Side-chain replacements in a minibinder against YyaC

The starting design is an 82-residue minibinder that rests its third strand and second helix against the spore protease YyaC from Paenibacillus.

Target sequence: MTAQENTLEGVKISGIKTKEELMTTLLSLIPGSLNVNDIVFLCIGTDRCTGDSLGPFVGTYLTGLGYKNVVGTIDEPAHAINLTEKLTQLPIGKEVIAIDATLGQLAYVGSMTAYKGSIKPGGGVKRTDLPYVGHYCVTGVVNVGGCREIDVLHTTRLSGVIKMAQEITSALVDVFPLESELSLRKVRDRLRYSRGGGVRLE

Starting design: MTEEERNRPLTLTYTKTVTIDGVTIKFTKTSLLDSQKKYRTLSLKAEPDSDAPASAKKVQKAMHQVRFDAAKQALAVKKARQ

Here is the predicted structure of the unmutated complex.
């Protein structure tokens, strides 16, 4: 578990409760020059405890929708033990969006946080040697932090994690749609070929 | 507004026109706020007024801005229906 307040690059936007708020936040943080082909989704966590499965569910959902640049799923998690190896496998030159679960204050349980910057995974589970990862981060507060955090992660209600994973996935799909990427390619190709003759977007 | 009216599915349309490299492009984003107040994107279309070339990167940035403005509209509509 990371200290969600400890970012290297800037201000967090916390208390995000809906897909629409998350979409708005992500669209304000992420440059308009980036499309789905410029992105890797790094979905941190493991299904070994429900409270750490948020990232893996998001990665599984994205992969099932046809996204290719996804690291970390239920079946192939990116977790504290293998994270360094998974990081060496990330595509060079792509922007990384990290998705991870956190523990936080009671009032924030069920809400999301998004920011430009990196996150240090595993801070709450005695793995302080893990590197900071990500260029943009989305975290979900899955339960209350502070005391007995390993026990809290194991007893977190899965239904809440799945609901939050669905909200995050849905927002990411709208920010980086596969169909919009195909539409943008059609526009670019038509503009190249139709110099002087014109191109219509469709 | 009655509870029935607040829960009725809505189709949201956001339109923005941008001129890029002398080409005027009409962007139309169509979205659905369903009976469970969940937001879904149905389409995002771009319709230029001519076949003249325009920078693909500038068009991509304009589409990003359209998504942002449409999401803000959807949030405002959802909030007003609470």
């Amino acid at each position: 578990m990371t200290a969600q307040e400890n970012t290297l690059e800037g201000v967090k936007i916390s208390g995000i409760k809906t897909k629409e708020e998350l979409m708005t936040t992500l669209l304000s943080l992420i440059p308009g020059s980036l499309n789905v082909n410029d992105i890797v989704f790094l979905c941190i966590g493991t299904d070994r405890c429900t409270g750490d499965s948020l990232g893996p569910f998001v990665g599984t959902y994205l992969t099932g929708l046809g996204y290719k640049n996804v690291v970390g799923t239920i079946d192939e998690p990116a977790h504290a033990i293998n994270l360094t190896e998974k990081l060496t496998q990330l595509p060079i030159g792509k922007e990384v969006i990290a998705i991870d679960a956190t523990l936080g204050q009671l009032a924030y349980v069920g809400s999301m946080t998004a920011y430009k910057g990196s996150i240090k995974p595993g801070g709450g589970v005695k793995r302080t040697d893990l590197p900071y990862v990500g260029h943009y981060c989305v975290t979900g507060v899955v339960n209350v932090g502070g005391c007995r955090e390993i026990d809290v992660l194991h007893t977190t209600r899965l239904s809440g994690v799945i609901k939050m994973a669905q909200e995050i996935t849905s927002a990411l799909v709208d920010v980086f749609p596969l169909e919009s990427e195909l539409s943008l390619r059609k526009v670019r190709d038509r503009l190249r070929y139709s110099r002087g003759g014109g191109v219509r977007l469709e | 507004m009655t509870e029935e009216e607040r829960n009725r599915p809505l189709t949201l349309t956001y339109t923005k026109t941008v001129t890029i490299d002398g080409v005027t492009i009409k962007f139309t984003k169509t979205s659905l706020l369903d009976s469970q107040k969940k937001y879904r994107t149905l389409s995002l279309k771009a319709e230029p007024d001519s076949d003249a070339p325009a920078s693909a990167k500038k068009v991509q940035k304009a589409m990003h801005q359209v998504r942002f403005d449409a999401a803000k509209q959807a949030l405002a509509v959802k909030k007003a229906r609470q």

On the binder's strand, K38 forms a salt bridge with target E167, T41 hydrogen-bonds to target D174, and Y39 meets target K19, E20 and M23. The binder's helix follows a target helix, from a salt bridge between K78 and target E20, past F68 on target T24 and L27, to H64, K61 and Q60 at the target loop beyond.

All structures and changes in binding described here are computed, and none is measured. Each round makes replacements in the parent, the best design so far, and is compared with it.

1. What happens when the binder takes L10→V, K45→E and F68→L together? L10 in the first strand and K45 in the third have no lasting target contact, while F68 lies against target T24, L27 and S28.

Prediction: The variant is superior by the score and becomes the parent. The binder shifts, L68 keeps target T24 and L27 but leaves S28, and V10 and E45 make no steady contact. Leucine may fit this helical surface more easily, but no single replacement can take the credit.

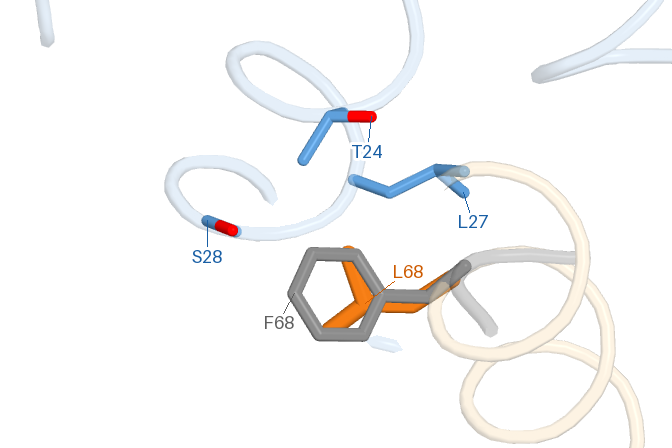
F68→L beside target T24, L27 and S28, with the old side chain gray, the new one orange and target residues blue. Throughout, dashed lines are the polar contacts of just the one model drawn; a bond that most other predictions lack is treated as absent in the text.

2. What does E45→S do, at a strand position with no steady hold on the target?

Prediction: A much weaker binder is expected, so E45 stays. The variant cannot be placed reliably on the target. The contacts do not explain this, though glutamate might support the binder's own fold.

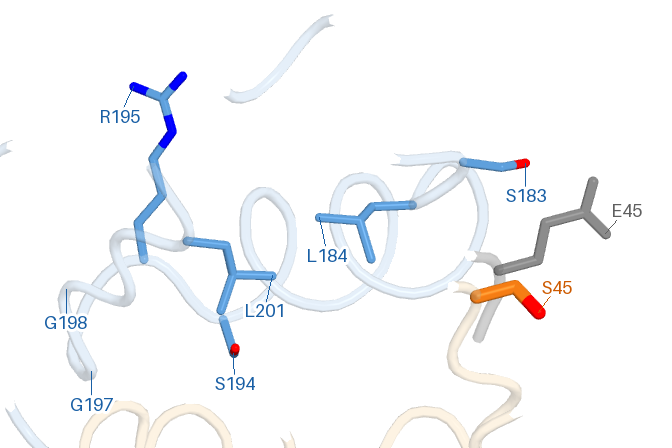
E45→S, with target residues including S183, L184 and R195.

3. How does H64→R fare? The binder's histidine hydrogen-bonds to the backbone of target L27 and I30 and nestles against L27 and G32.

Prediction: It is far inferior by the score, and the parent stands. No trustworthy arrangement of the complex emerges. Plausibly, a compact ring suits the end of the target helix better than a long, flexible side chain.

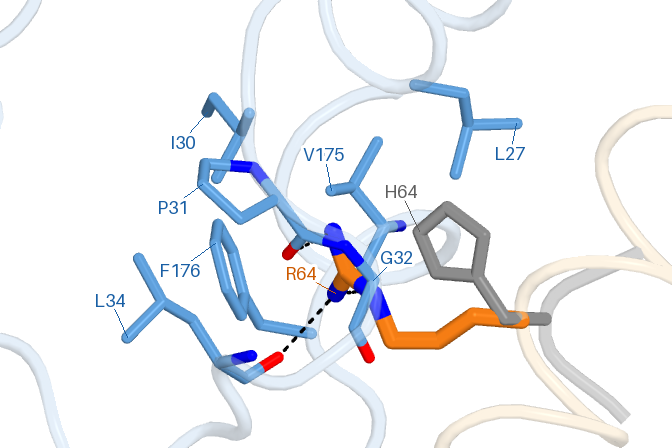
H64→R among target L27, I30, P31, G32 and L34.

4. What follows from A54→Y, in a binder loop where alanine has no regular target partner?

Prediction: The score is essentially level, and A54 is retained. In a shifted pose, the tyrosine only grazes target R188, while binder A71 loses its contact with target M23. The ring seems to find little surface to cover.

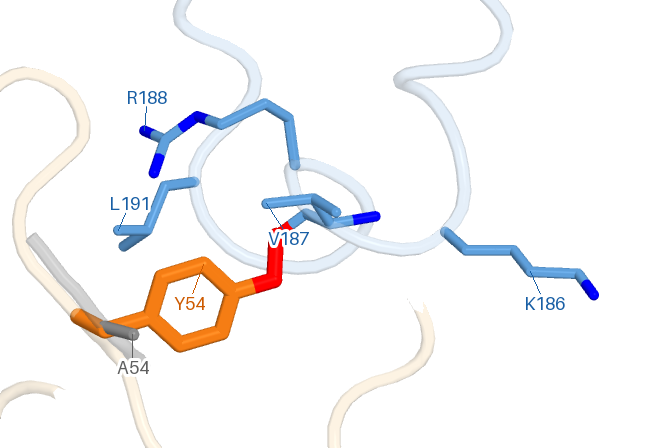
A54→Y near target K186, V187, R188 and L191.

5. What about H64→M, which puts a nonpolar chain where histidine bonds to the backbone of target L27 and I30?

Prediction: This variant is expected to be a far weaker binder and is set aside. Its position on the target is uncertain. Methionine's side chain cannot donate a hydrogen bond, which may contribute, although the arginine result suggests that shape matters too.

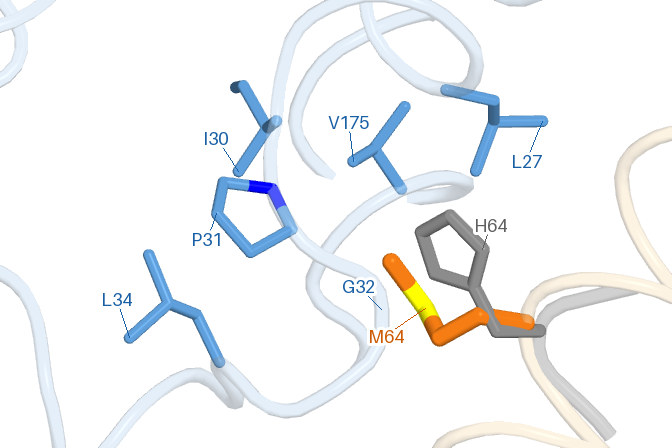
H64→M among target L27, I30, P31, G32 and L34.

6. How does the binder respond to D51→W, at a loop aspartate that just brushes target R192?

Prediction: Expected binding is about the same, and the parent is kept. The tryptophan skims target L182, and as the binder moves, its K57 gains a hydrogen bond to the backbone of target S33 and a salt bridge with target D38. Such polar contacts compete with water, which may be why they bring no net gain.

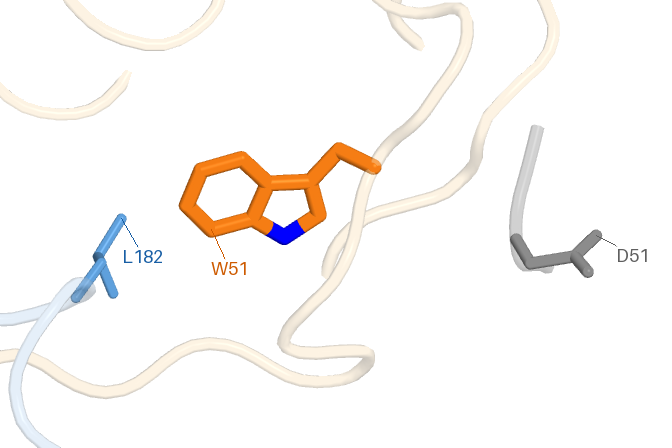
D51→W near target L182, with the old binder laid onto the new pose.

7. What comes of R40→H in the third strand, where arginine makes only glancing contact with target K19?

Prediction: The design is far superior by the score, and H40 is carried forward. Histidine touches target K19 just as lightly. The pose adjusts, with binder Y39 losing its backbone hydrogen bond to target E20 and binder A71 leaving target M23. These contacts do not account for the gain; one possibility is relief of repulsion between the arginine and the target's lysine.

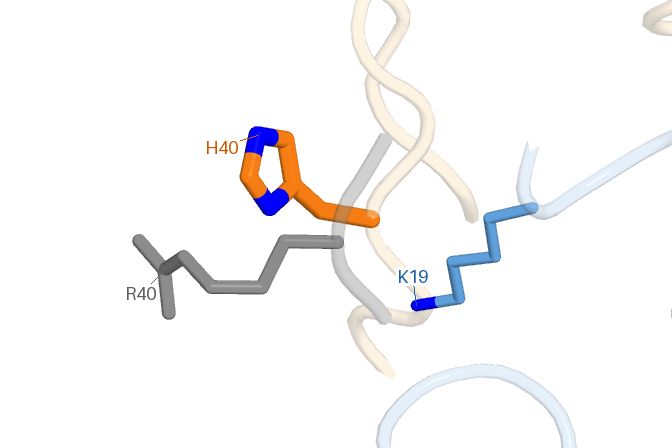
R40→H beside target K19.

8. Where does P48→S lead? This third-strand proline is only just in reach of target R190.

Prediction: The variant is neither superior nor inferior by the score, so proline remains. With the binder repositioned, serine makes faint contact with target S194. Both residues appear peripheral to the interface.

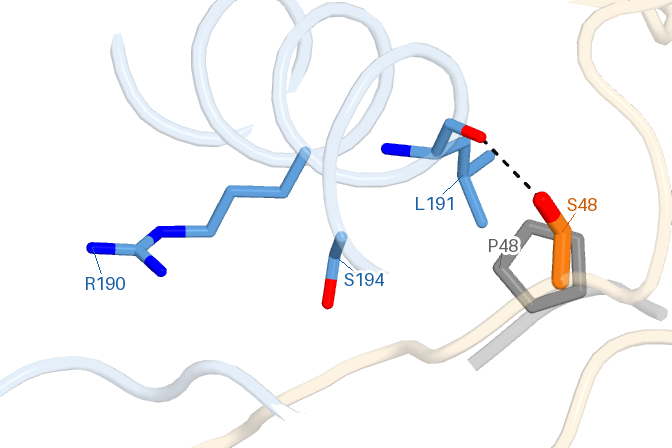
P48→S near target R190, L191 and S194.

9. What is the effect of L75→I, where the binder's helix leans on target E20, E21 and T24?

Prediction: A stronger binder is expected, and this becomes the parent. Isoleucine keeps target E20 and E21, but both it and binder K72 let go of target T24, while binder A71 returns to target M23. Branching closer to the backbone may let the two helices settle together more favorably.

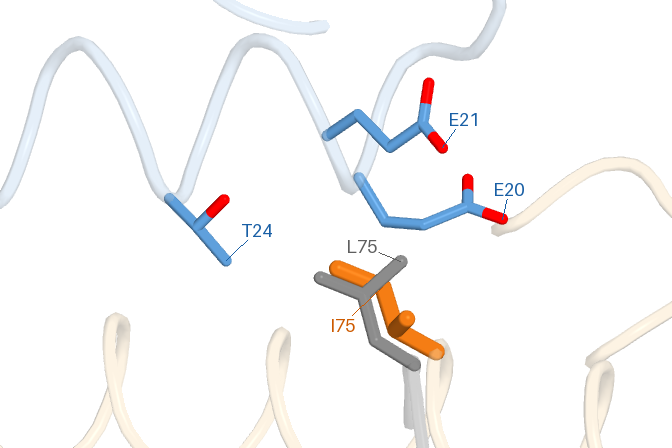
L75→I against target E20, E21 and T24.

10. What does A56→P bring to the second helix, at an alanine with no persistent target contact?

Prediction: Little changes by the score, and A56 stays. Proline also stays clear of the target, though the pose moves and binder K57 pairs with target D38. Proline often disrupts helices, but this position may be early enough in the helix to tolerate it.

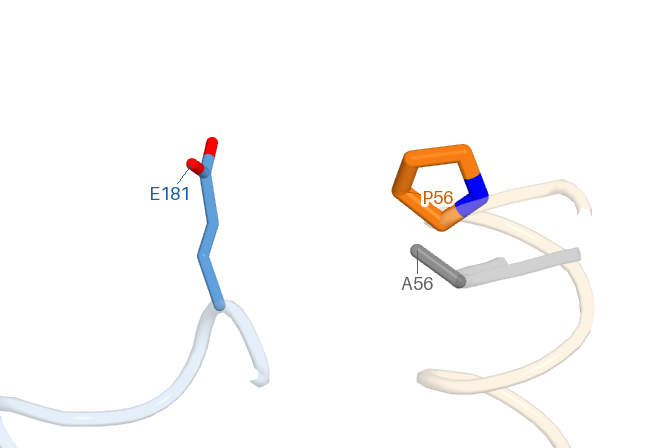
A56→P with target E181.

11. How do Y39→F, S50→R and L68→F act together? Binder Y39 lies against target K19, E20 and M23, with a backbone hydrogen bond to K19. The binder's loop residue S50 grazes target R188, and its L68 covers target T24 and L27.

Prediction: By the score, the combination is far inferior, and none of it is kept. The pose changes, yet F39 and F68 retain their predecessors' partners, and R50 finds no steady one. The lost hydroxyl, the added charge or the bulkier ring could each be responsible; the contacts do not say which.

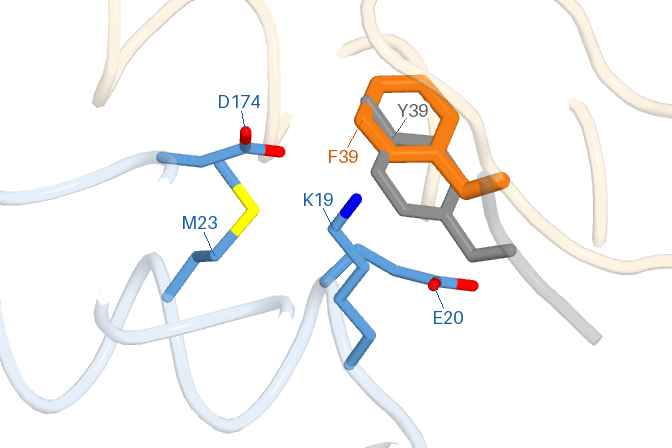
Y39→F beside target K19, E20, M23 and D174.

12. And what of Y39→L alone, replacing the ring that rests on target K19, E20 and M23?

Prediction: It is expected to be a weaker binder, so tyrosine remains. The backbone hydrogen bond to target K19 survives, but the side-chain packing disappears, while binder K78 gains packing against target E20 in the shifted complex. Leucine probably lacks the reach and flat face to cover this patch.

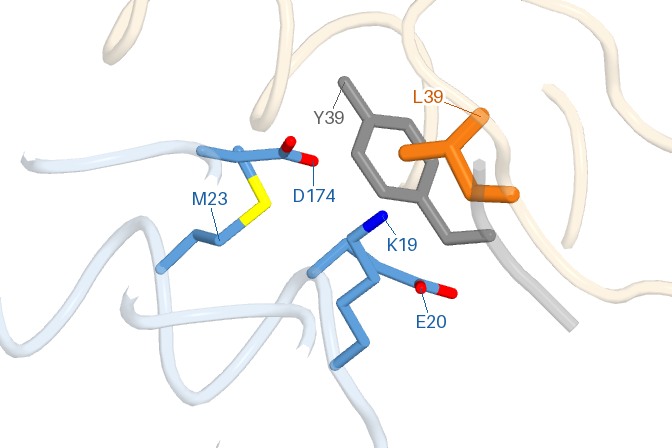
Y39→L beside target K19, E20, M23 and D174.

13. What does H64→R do in a parent that now carries H40 and I75? Histidine still bonds to the backbone of target L27 and I30 and sits against L27 and G32.

Prediction: The variant is inferior by the score, though by less than in round 3, and H64 stays. Arginine keeps the packing and bonds to the backbone of target I30, P31 and L34. However, binder K61, R67 and A71 lose their contacts with target S33, L27 and M23, respectively. Accommodating the longer side chain seems to unseat other parts of the helix.

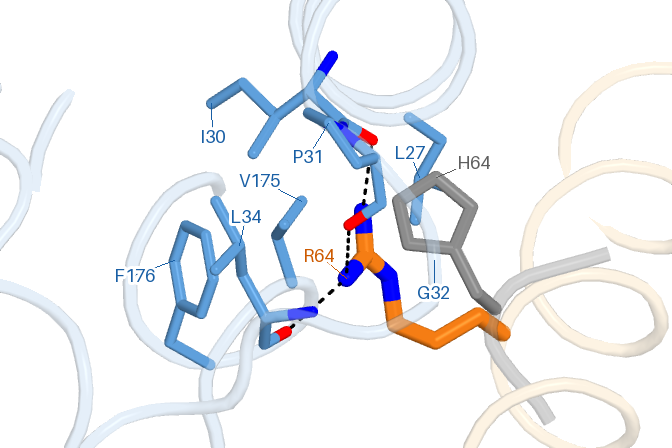
H64→R with target L27, I30, P31, G32 and L34.

14. What results from A71→L, at a helix alanine that sits against target M23?

Prediction: Much weaker binding is expected, and the parent is unchanged. Leucine reaches target E20, M23 and T24. Binder Y39 regains its backbone bond to target E20, and binder P48 meets target R190. But Y39 loses its packing on target K19, and binder Q60 trades its hydrogen bonds to the backbone of target G32 and S33 for simple contact with S33. The larger residue likely acts as a wedge between the helices.

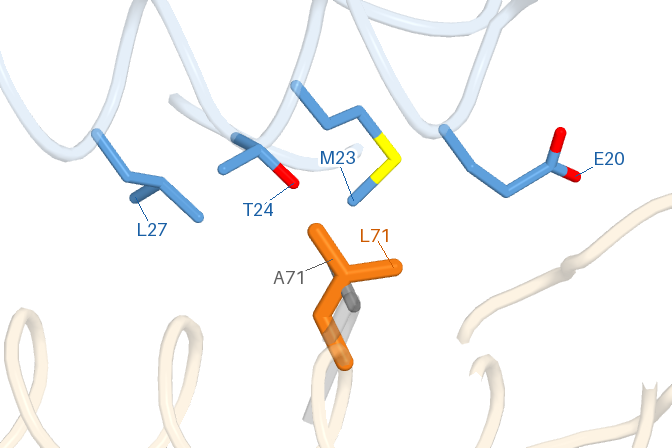
A71→L facing target E20, M23, T24 and L27.

15. How does the charge reversal K61→E play out, where the binder's lysine lies along target G32 and S33?

Prediction: The two designs are comparable by the score, and K61 is kept. The binder shifts, and glutamate touches only target G32. Charge probably matters little against these uncharged loop residues.

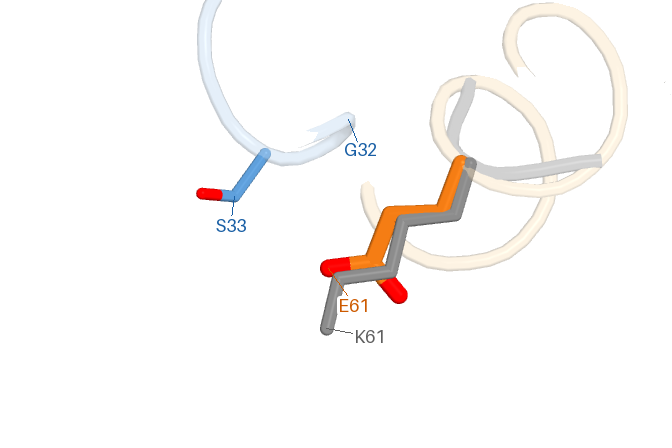
K61→E beside target G32 and S33.

The best design of the series comes from round 9. It carries L10→V, R40→H, K45→E, F68→L and L75→I, has a confidently modelled interface, and is expected to be a far stronger binder than the start.

Final design: MTEEERNRPVTLTYTKTVTIDGVTIKFTKTSLLDSQKKYHTLSLEAEPDSDAPASAKKVQKAMHQVRLDAAKQAIAVKKARQ

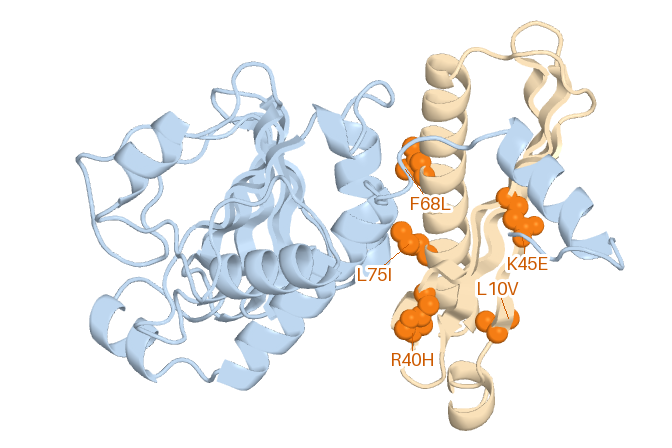
The final complex, with the target pale blue, the binder pale orange and side chains that differ from the start as orange spheres.

What, then, does this target want? The predictions favor a binder helix fitted closely along target E20 to N35. That means histidine at binder position 64 and glutamine at 60 to bond to the target's backbone, a small alanine at 71, and isoleucine at 75. Leucine at 68 belongs to the favored set, though it is never tested alone. On the binder's strand, the predictions favor tyrosine at 39 over target K19, E20 and M23, histidine rather than arginine at 40, and glutamate rather than serine at 45. Binder K38, T41 and K78 supply polar partners for target E167, D174 and E20, although these, like Q60, are never varied.

The predictions argue against long, flexible side chains at binder position 64, added bulk at 71 and loss of the ring at 39, and they show no benefit from large aromatics at loop positions 51 and 54.